The target was a bacterial toxin of the BrnT family. Its binding site combined exposed strands and their adjoining loops with the C-terminal helix and tail.

Target sequence: MEFEWNPDKAILNLEKHGVSFQEAATVFNDPLSVTFPDPDHSIGESRYVIIGLSSFGQILVIAHTDREGKIRIISARKATRKERKFYEEGS

Starting antibody Fv: VH: EVQLVESGGGLVKPGGSLRLSCAASGFTISSHSMHWVRQTPEKRLEWVATINVLDGRTYFPDSVKGRFTISRDNAKNSLYLQMNSLRAEDTAVYYCARNSKDYDSGRQAVIDVWGQGTTVTVSS VL: DIVMTQTPLSLSVTPGQPASISCKSSQRVELSSGINILNWYLQKPGQSPQLLIYYVSLRDSGVPDRFSGSGSGTDFTLKISRVEAEDVGVYYCMQQLEIPYTFGGGTKVEIK

The two are predicted to dock like this:
Amino acid sequence: MEFEWNPDKAILNLEKHGVSFQEAATVFNDPLSVTFPDPDHSIGESRYVIIGLSSFGQILVIAHTDREGKIRIISARKATRKERKFYEEGS
Amino acid sequence: EVQLVESGGGLVKPGGSLRLSCAASGFTISSHSMHWVRQTPEKRLEWVATINVLDGRTYFPDSVKGRFTISRDNAKNSLYLQMNSLRAEDTAVYYCARNSKDYDSGRQAVIDVWGQGTTVTVSS
Amino acid sequence: DIVMTQTPLSLSVTPGQPASISCKSSQRVELSSGINILNWYLQKPGQSPQLLIYYVSLRDSGVPDRFSGSGSGTDFTLKISRVEAEDVGVYYCMQQLEIPYTFGGGTKVEIK
Repeated sequence: MEFEWNPDKAILNLEKHGVSFQEAATVFNDPLSVTFPDPDHSIGESRYVIIGLSSFGQILVIAHTDREGKIRIISARKATRKERKFYEEGS
Repeated sequence: EVQLVESGGGLVKPGGSLRLSCAASGFTISSHSMHWVRQTPEKRLEWVATINVLDGRTYFPDSVKGRFTISRDNAKNSLYLQMNSLRAEDTAVYYCARNSKDYDSGRQAVIDVWGQGTTVTVSS
Repeated sequence: DIVMTQTPLSLSVTPGQPASISCKSSQRVELSSGINILNWYLQKPGQSPQLLIYYVSLRDSGVPDRFSGSGSGTDFTLKISRVEAEDVGVYYCMQQLEIPYTFGGGTKVEIK
């Protein structure tokens, strides 16, 4: 899997959410992750949200797109309590 | 072709026990979270058990917690529901159900396949 | 627990006419990303339930485009643009966001 992102957005995301895009990328190796289509934000390209466990043991929520075979990370944050419970209960 | 086939239903007296079986074909049962859902005589659907895909944690509603257990046998590709201390309100058709996987690497938290059901009647 | 309330309890529809089924949840069934974990099932006479619509509006494979779902938060709707004989059965909504997972009481659709 190859990843890309806007470096300025990665800095802003780290400041706002405390999550690096490097850590966010590790979620895509979680075999229990859940991916949702995001049609409300799919303007010109398909946008998705993934919930999963990072290599640092954090459950993260990541907005991303597929661009020419690469995963473009748009934003990343820690899961809320409801989202963590959803992930942990195996939905 | 994905298929789930339940068996083991029958007539049992209150306080009794039954074990339901669900044979899966066309997919590997250990790769999916699995559920039991029952349908009452009034046609109401009630979720009664889940076993999750990775670590095998189990979940139950309060109405059956402590009386029902869910398990799987990966070698037989089968799911089981052990029902103890049965009550009249447990009378239902019991369905085995599978959570779908979505996209490439994740699972989708949606029941996509149901078996044909097996009838459990709890009556004096 | 999240209570799912369906209306109407039954519909009798002339073939080729539309049908609309409401499902209301006692609590929001959405994740903070806006994704609603709300699904629709059809149980045809003598059959087990089958997935029709998932995540409010996404049709399962093989479901005709005359079926559509909409809504958010606590208010959801399943529409059938032109009811056909094969659409007869009981429709259930389900939330699969949090345990205990819960179903609506069902809406029976018949042809008159």

All structures and binding outcomes described here were computed, and none was measured experimentally. Numbering is sequential along each chain. Binder residues are marked heavy or light, and each variant was made from the current lead, initially the starting Fv.

## Variant 1

The first variant carried heavy Y59R/N99Q/R107T. Heavy Y59 had contacted target E88 and E89, heavy N99 target G90, and heavy R107 target L32, S33, Y87 and S91. The variant was predicted to bind more weakly. Heavy R59 and Q99 kept their hydrogen bonds to the target backbone, but packing against target E89 disappeared and heavy T107 made no lasting contact. Either loss could have contributed.

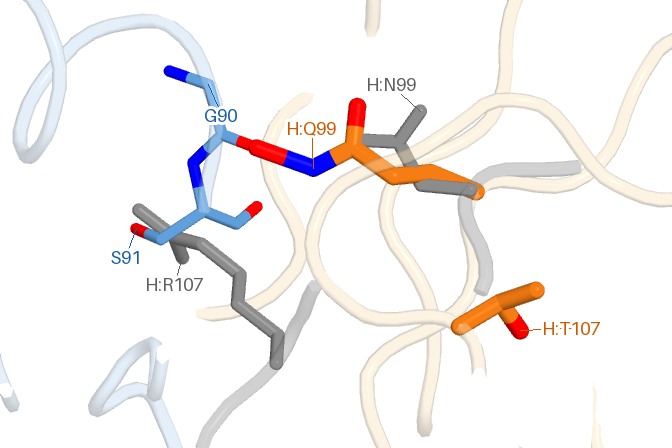
Heavy R107T/N99Q near target G90 and S91, with the old binder laid onto the new pose (old side chains gray, new orange, target blue). These views use one predicted model apiece and draw its polar contacts as dashes; the discussion ignores those that don't recur across predictions.

## Variant 2

Heavy Y103R/Q108T changed CDR-H3, where the tyrosine had only grazed target T35, and the glutamine target V34 and S91. The modelled interface improved, and this variant became the current lead. Heavy R103 hydrogen-bonded to target S33 and the backbone of F28 and D30, while heavy T108 rested against target V34 and bonded to the T35 backbone. Both probably helped by pairing with exposed backbone groups.

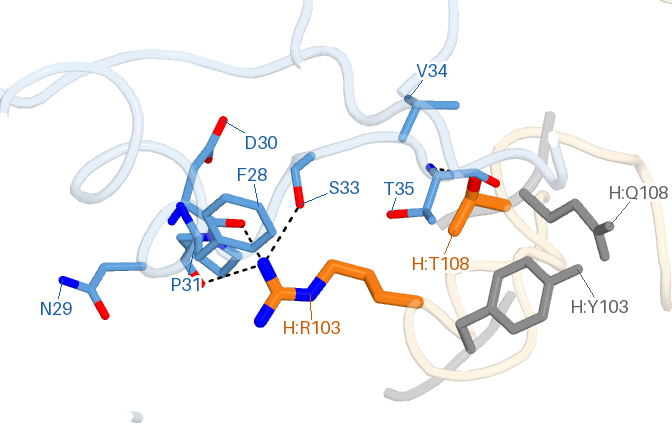
Heavy Y103R/Q108T beside target F28, D30, S33, V34 and T35.

## Variant 3

Heavy T108L replaced the threonine that contacted target V34 and T35. The calculation disfavored it. The leucine found no stable partner, and renewed contacts from heavy R107 to target L32 and S33 did not compensate. A small side chain with a hydroxyl appeared to suit this strand better than a larger, purely nonpolar one.

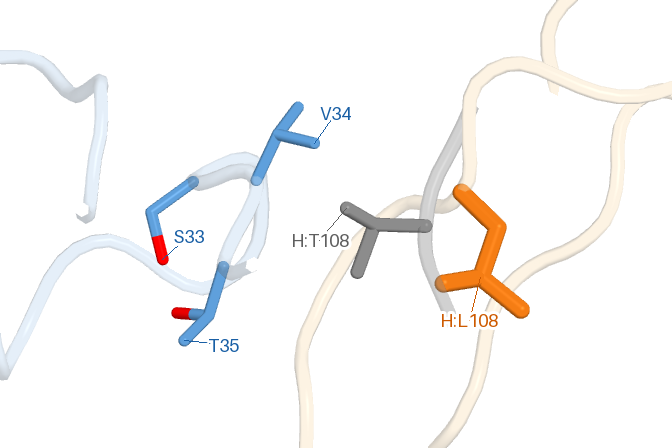
Heavy T108L beside target S33, V34 and T35.

## Variant 4

Heavy S33T/R103Y altered a serine bonded to the target S91 backbone and the arginine bonded to target F28, D30 and S33. A weaker binder was expected. Heavy T33 kept its bond, whereas heavy Y103 lay against target S33 and T35 and bonded to the P31 and S33 backbone. Losing the arginine was a plausible cause, though its effect was not isolated.

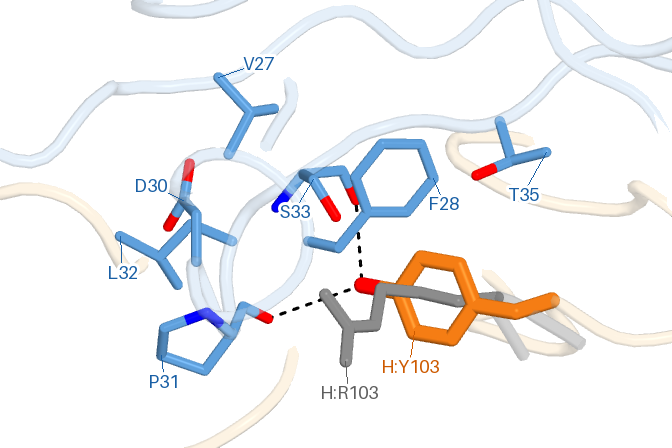
Heavy R103Y among target F28, D30, P31, S33 and T35.

## Variant 5

Heavy K101S was combined with light L97F/I99V. Heavy K101 had brushed target P31, while light L97 and I99 lay against target K82 and E89, respectively. Predicted binding was far weaker. Both light positions kept their partners and heavy S101 had none. Elsewhere, heavy L54 shifted from target Y87 and E88 toward P31. These changes did not readily explain so large a decline.

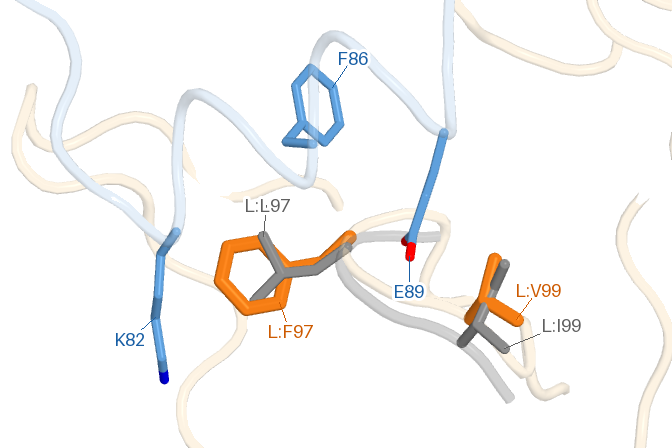
Light L97F/I99V near target K82, F86 and E89.

## Variant 6

This variant joined heavy Y59F to light S32R/L97F. The original residues had contacted target E89, E83 and K82, respectively. The modelled interface deteriorated. Both phenylalanines preserved the earlier packing, but light R32 lost the backbone hydrogen bond to target E83 and lay against target R77 and T80. Repulsion between the arginines was a likely contributor.

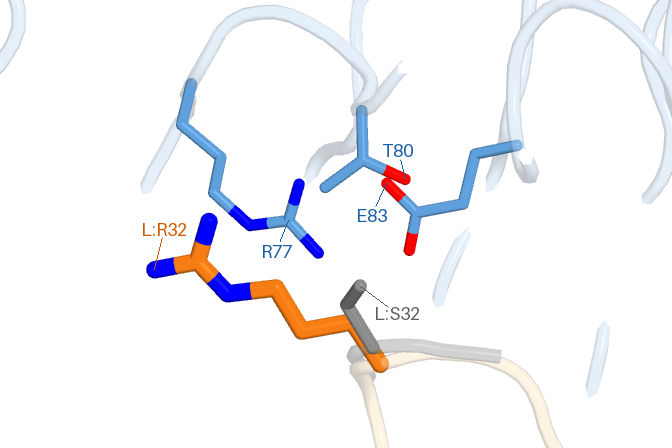
Light S32R beside target R77, T80 and E83.

## Variant 7

Heavy V53Y and light L31Q replaced a valine touching target L32 and a leucine nestled among target F36, E83 and F86. The variant was strongly disfavored by the calculation and could not be placed reliably on the target. Tyrosine may have been too bulky, or glutamine too polar for the aromatic patch, but no contacts were available to distinguish these explanations.

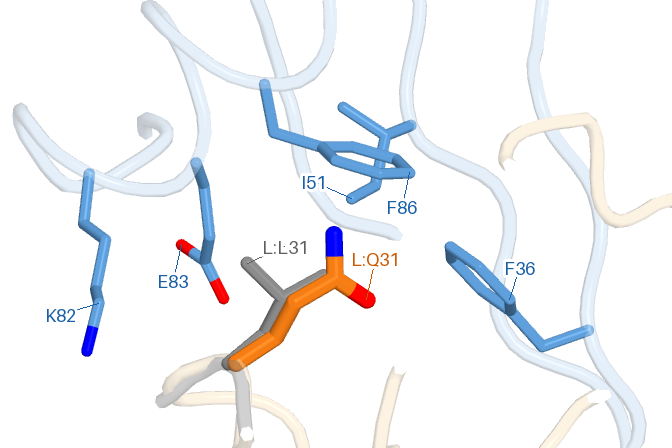
Light L31Q laid onto the earlier design's pose, near target F36, E83 and F86.

## Variant 8

Heavy Y59D accompanied light S32P/E98D. Heavy Y59 had rested on target E89, light E98 had grazed it, and the light S32 backbone had bonded to target E83. The combination was predicted to bind more weakly. Light D98 gained a salt bridge to target K85, but heavy D59 lost contact. Light P32, which has no backbone amide hydrogen, touched target T80 and E83 without the bond. These losses apparently outweighed the new charge pair.

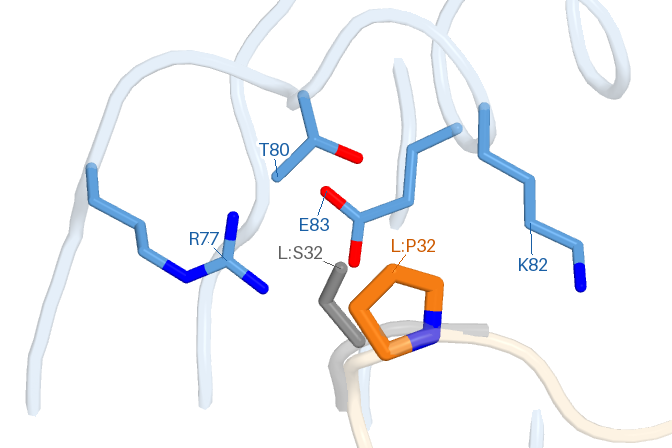
Light S32P near target T80, K82 and E83.

## Variant 9

Light L31M/Q96I changed the leucine contacting target F36, E83 and F86, and a glutamine at the fringe of target F86. The result was expected to be a weaker binder. Light I96 remained marginal, light M31 no longer reached target F36, and light I37 lost target F86. Although hydrophobic, methionine seemed to fit this surface less well than branched leucine.

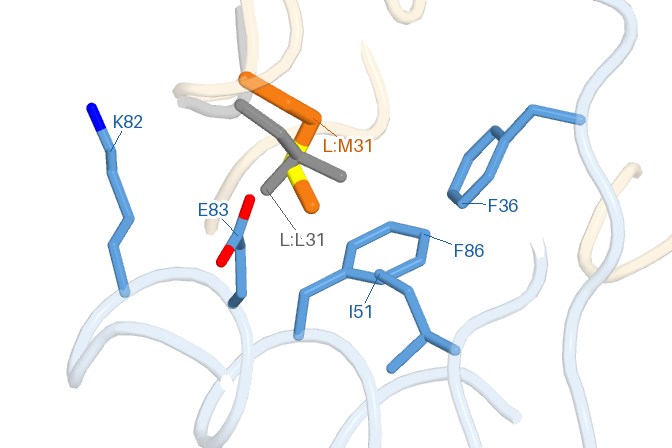
Light L31M among target F36, E83 and F86.

## Variant 10

Heavy G106W was paired with light L31E. The glycine had skimmed target T35, F36 and P37, and the leucine had covered target F36, E83 and F86. Much weaker binding was predicted, and no dependable binding geometry emerged. Tryptophan may have crowded the strand, while glutamate would have put a negative charge against aromatic rings and near target E83. Their effects could not be separated.

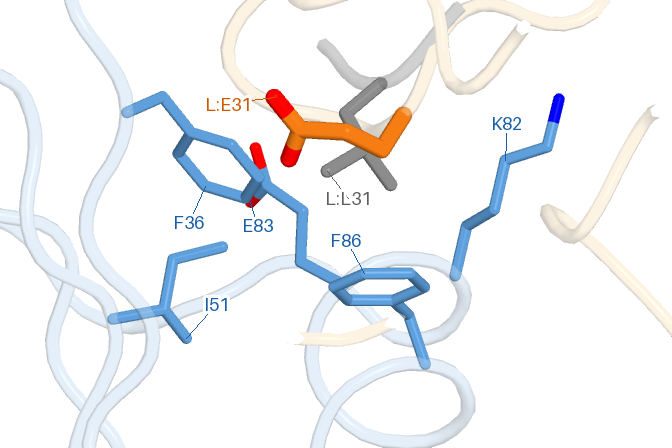
Light L31E laid onto the earlier design's pose, near target F36, E83 and F86.

## Variant 11

Heavy L54R came with light S33A/Y101W. Heavy L54 had touched target L32, Y87 and E88, the light S33 backbone had bonded to target E83, and light Y101 had brushed target E89 and G90. The variant was predicted to bind more tightly, and all three substitutions entered the current lead.

Heavy R54 still lay against target L32 and Y87 and added hydrogen bonds to Y87 and S91. Light W101 covered target G90, and although light A33 lost contact, light S32 gained a bond to target E83. Arginine's combination of a nonpolar stem and polar tip may have helped, as may the larger ring.

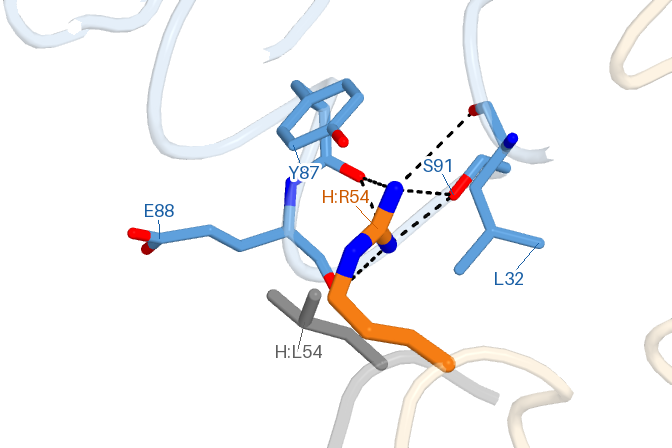
Heavy L54R beside target L32, Y87, E88 and S91.

## Variant 12

Heavy N99T and light Y55M replaced an asparagine bonded to the backbone of target G90 and S91 and a tyrosine lying on target F36 and P37. Predicted binding was essentially unchanged, and the current lead was retained. Light M55 kept the same partners, while heavy T99 lost its contacts. New interactions of heavy R107 with target T35 and heavy A109 with target S91 may have compensated.

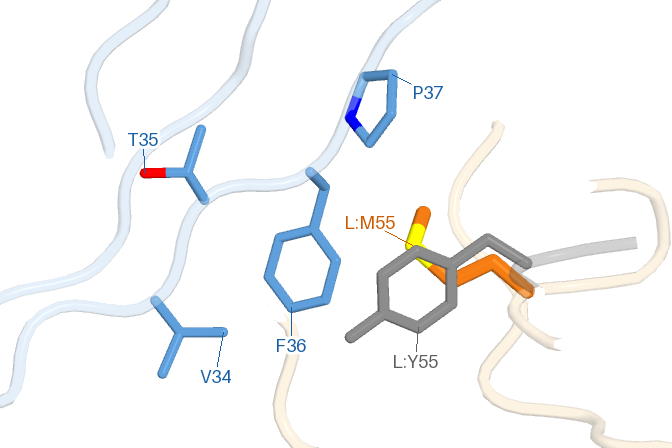
Light Y55M near target F36 and P37.

## Variant 13

Light L97D replaced the leucine resting against target K82. The modelled interface deteriorated, even though the aspartate formed a salt bridge with that lysine. Aspartate is costly to strip of water, and the charge pair was probably worth less than nonpolar contact with the lysine's long stem.

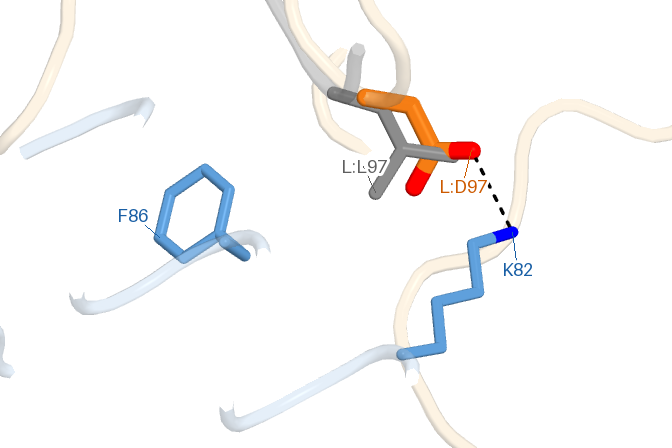
Light L97D beside target K82 and F86.

## Variant 14

Light S57P altered a CDR-L2 residue that had no persistent contact with the target. The calculation neither favored nor disfavored it, and it was not carried forward. The proline also stayed clear of the target, and the loss of nearby packing between light Y55 and target P37 appeared to matter little.

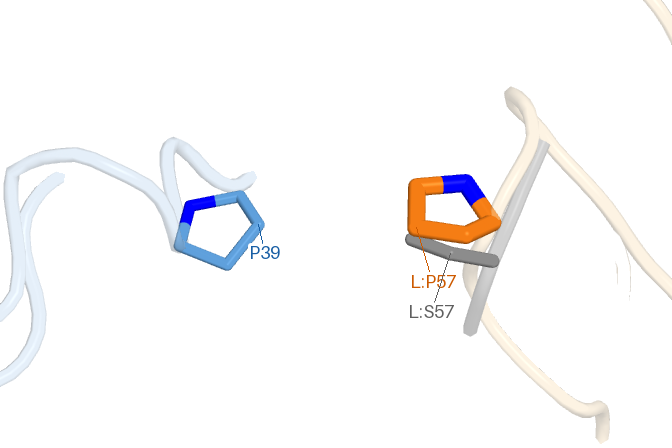
Light S57P and target P39.

## Variant 15

Heavy R103N and light W101H changed the arginine now contacting target S33 and T35 and the tryptophan over target G90. The variant was expected to bind about as well as the current lead, which stayed in place. Heavy N103 hydrogen-bonded to target S33 and T35, whereas light H101 lost contact. A shorter polar residue thus seemed workable at heavy position 103, although opposing effects could have cancelled.

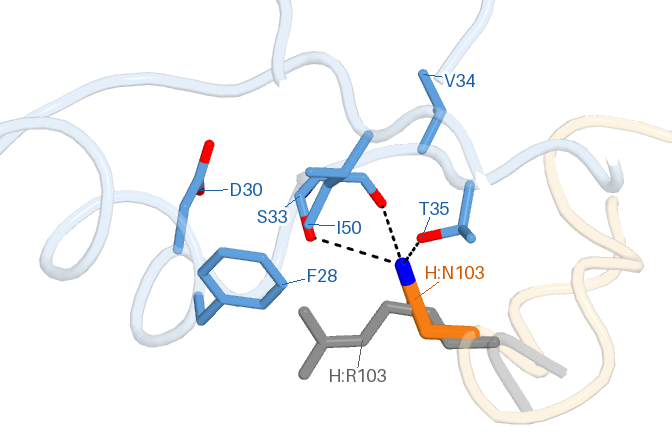
Heavy R103N near target F28, D30, S33 and T35.

## Variant 16

Light L58N replaced a CDR-L2 leucine that touched target P37. Tighter binding was predicted, making this variant the current lead. The asparagine kept that contact, while light Y54 settled against target P37 and heavy A109 against target S91. Because light N58 made no hydrogen bond to the target, the benefit may have come indirectly from a small adjustment in fit.

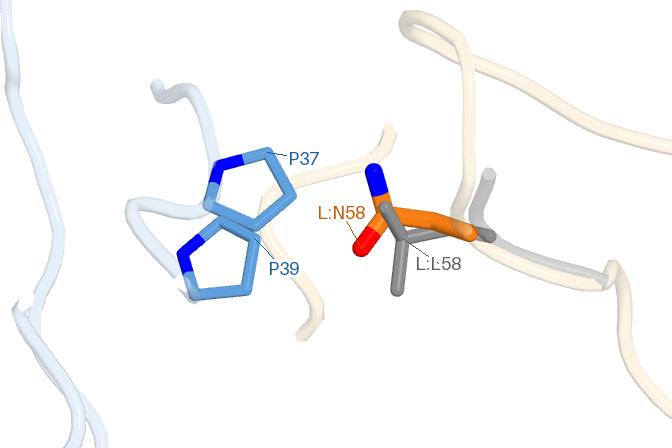
Light L58N beside target P37 and P39.

## Variant 17

Heavy N99T was combined with light L31F. The asparagine had bonded to target G90 and S91, and the leucine had contacted target F36, K82, E83 and F86. The pair was disfavored by the calculation. Light F31 reached target I51 but left K82, heavy T99 only grazed target S91, and heavy A109 lost target F86 and S91. Since heavy N99T had been tolerated in variant 12, the bulkier ring was the likelier cause, although the backgrounds differed.

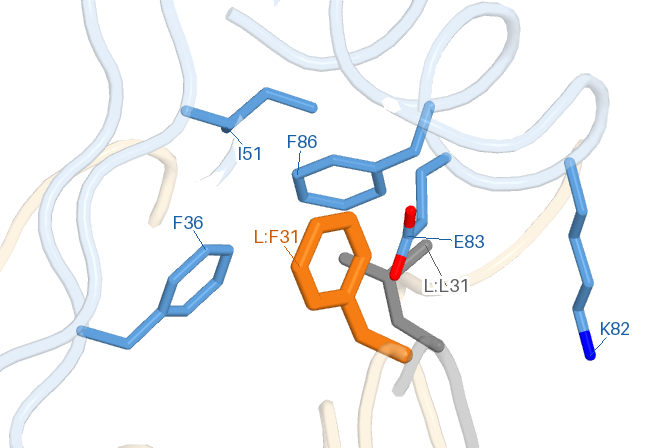
Light L31F among target F36, I51, K82, E83 and F86.

## Final design

Variant 16 ranked best overall and was predicted to bind far more tightly than the starting Fv. It carried heavy L54R/Y103R/Q108T and light S33A/L58N/Y101W.

Final sequence: VH: EVQLVESGGGLVKPGGSLRLSCAASGFTISSHSMHWVRQTPEKRLEWVATINVRDGRTYFPDSVKGRFTISRDNAKNSLYLQMNSLRAEDTAVYYCARNSKDRDSGRTAVIDVWGQGTTVTVSS VL: DIVMTQTPLSLSVTPGQPASISCKSSQRVELSAGINILNWYLQKPGQSPQLLIYYVSNRDSGVPDRFSGSGSGTDFTLKISRVEAEDVGVYYCMQQLEIPWTFGGGTKVEIK

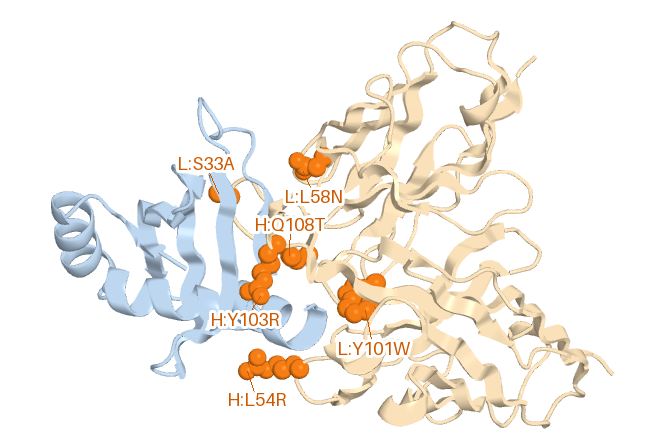
The final complex, with the target pale blue, the binder pale orange and side chains that differ from the start as orange spheres.

## What the predictions favored

The predictions favored close nonpolar packing over target F36 and F86, supplied by light L31, I35, I37 and Y55 and heavy A109. Every replacement of light L31 fared worse, though each came with another substitution. Leucine was also preferred at light 97, against target K82, and asparagine at light 58, beside target P37.

Along target D30 to T35, the calculations favored hydrogen-bonding side chains: a compact threonine at heavy 108 and arginine, or possibly asparagine, at heavy 103. Around target L32 and the C-terminal residues, the preferred design used valine at heavy 53, arginine at heavy 54 and tyrosine at heavy 59.

The clearest choices to avoid were leucine at heavy 108 and aspartate at light 97, each disfavored alone. Combined substitutions also argued, less directly, against large aromatics at heavy 53 and 106, polar or bulky residues at light 31, and arginine or proline at light 32. Added salt bridges to the target's helix were not enough to improve predicted binding when packing was lost.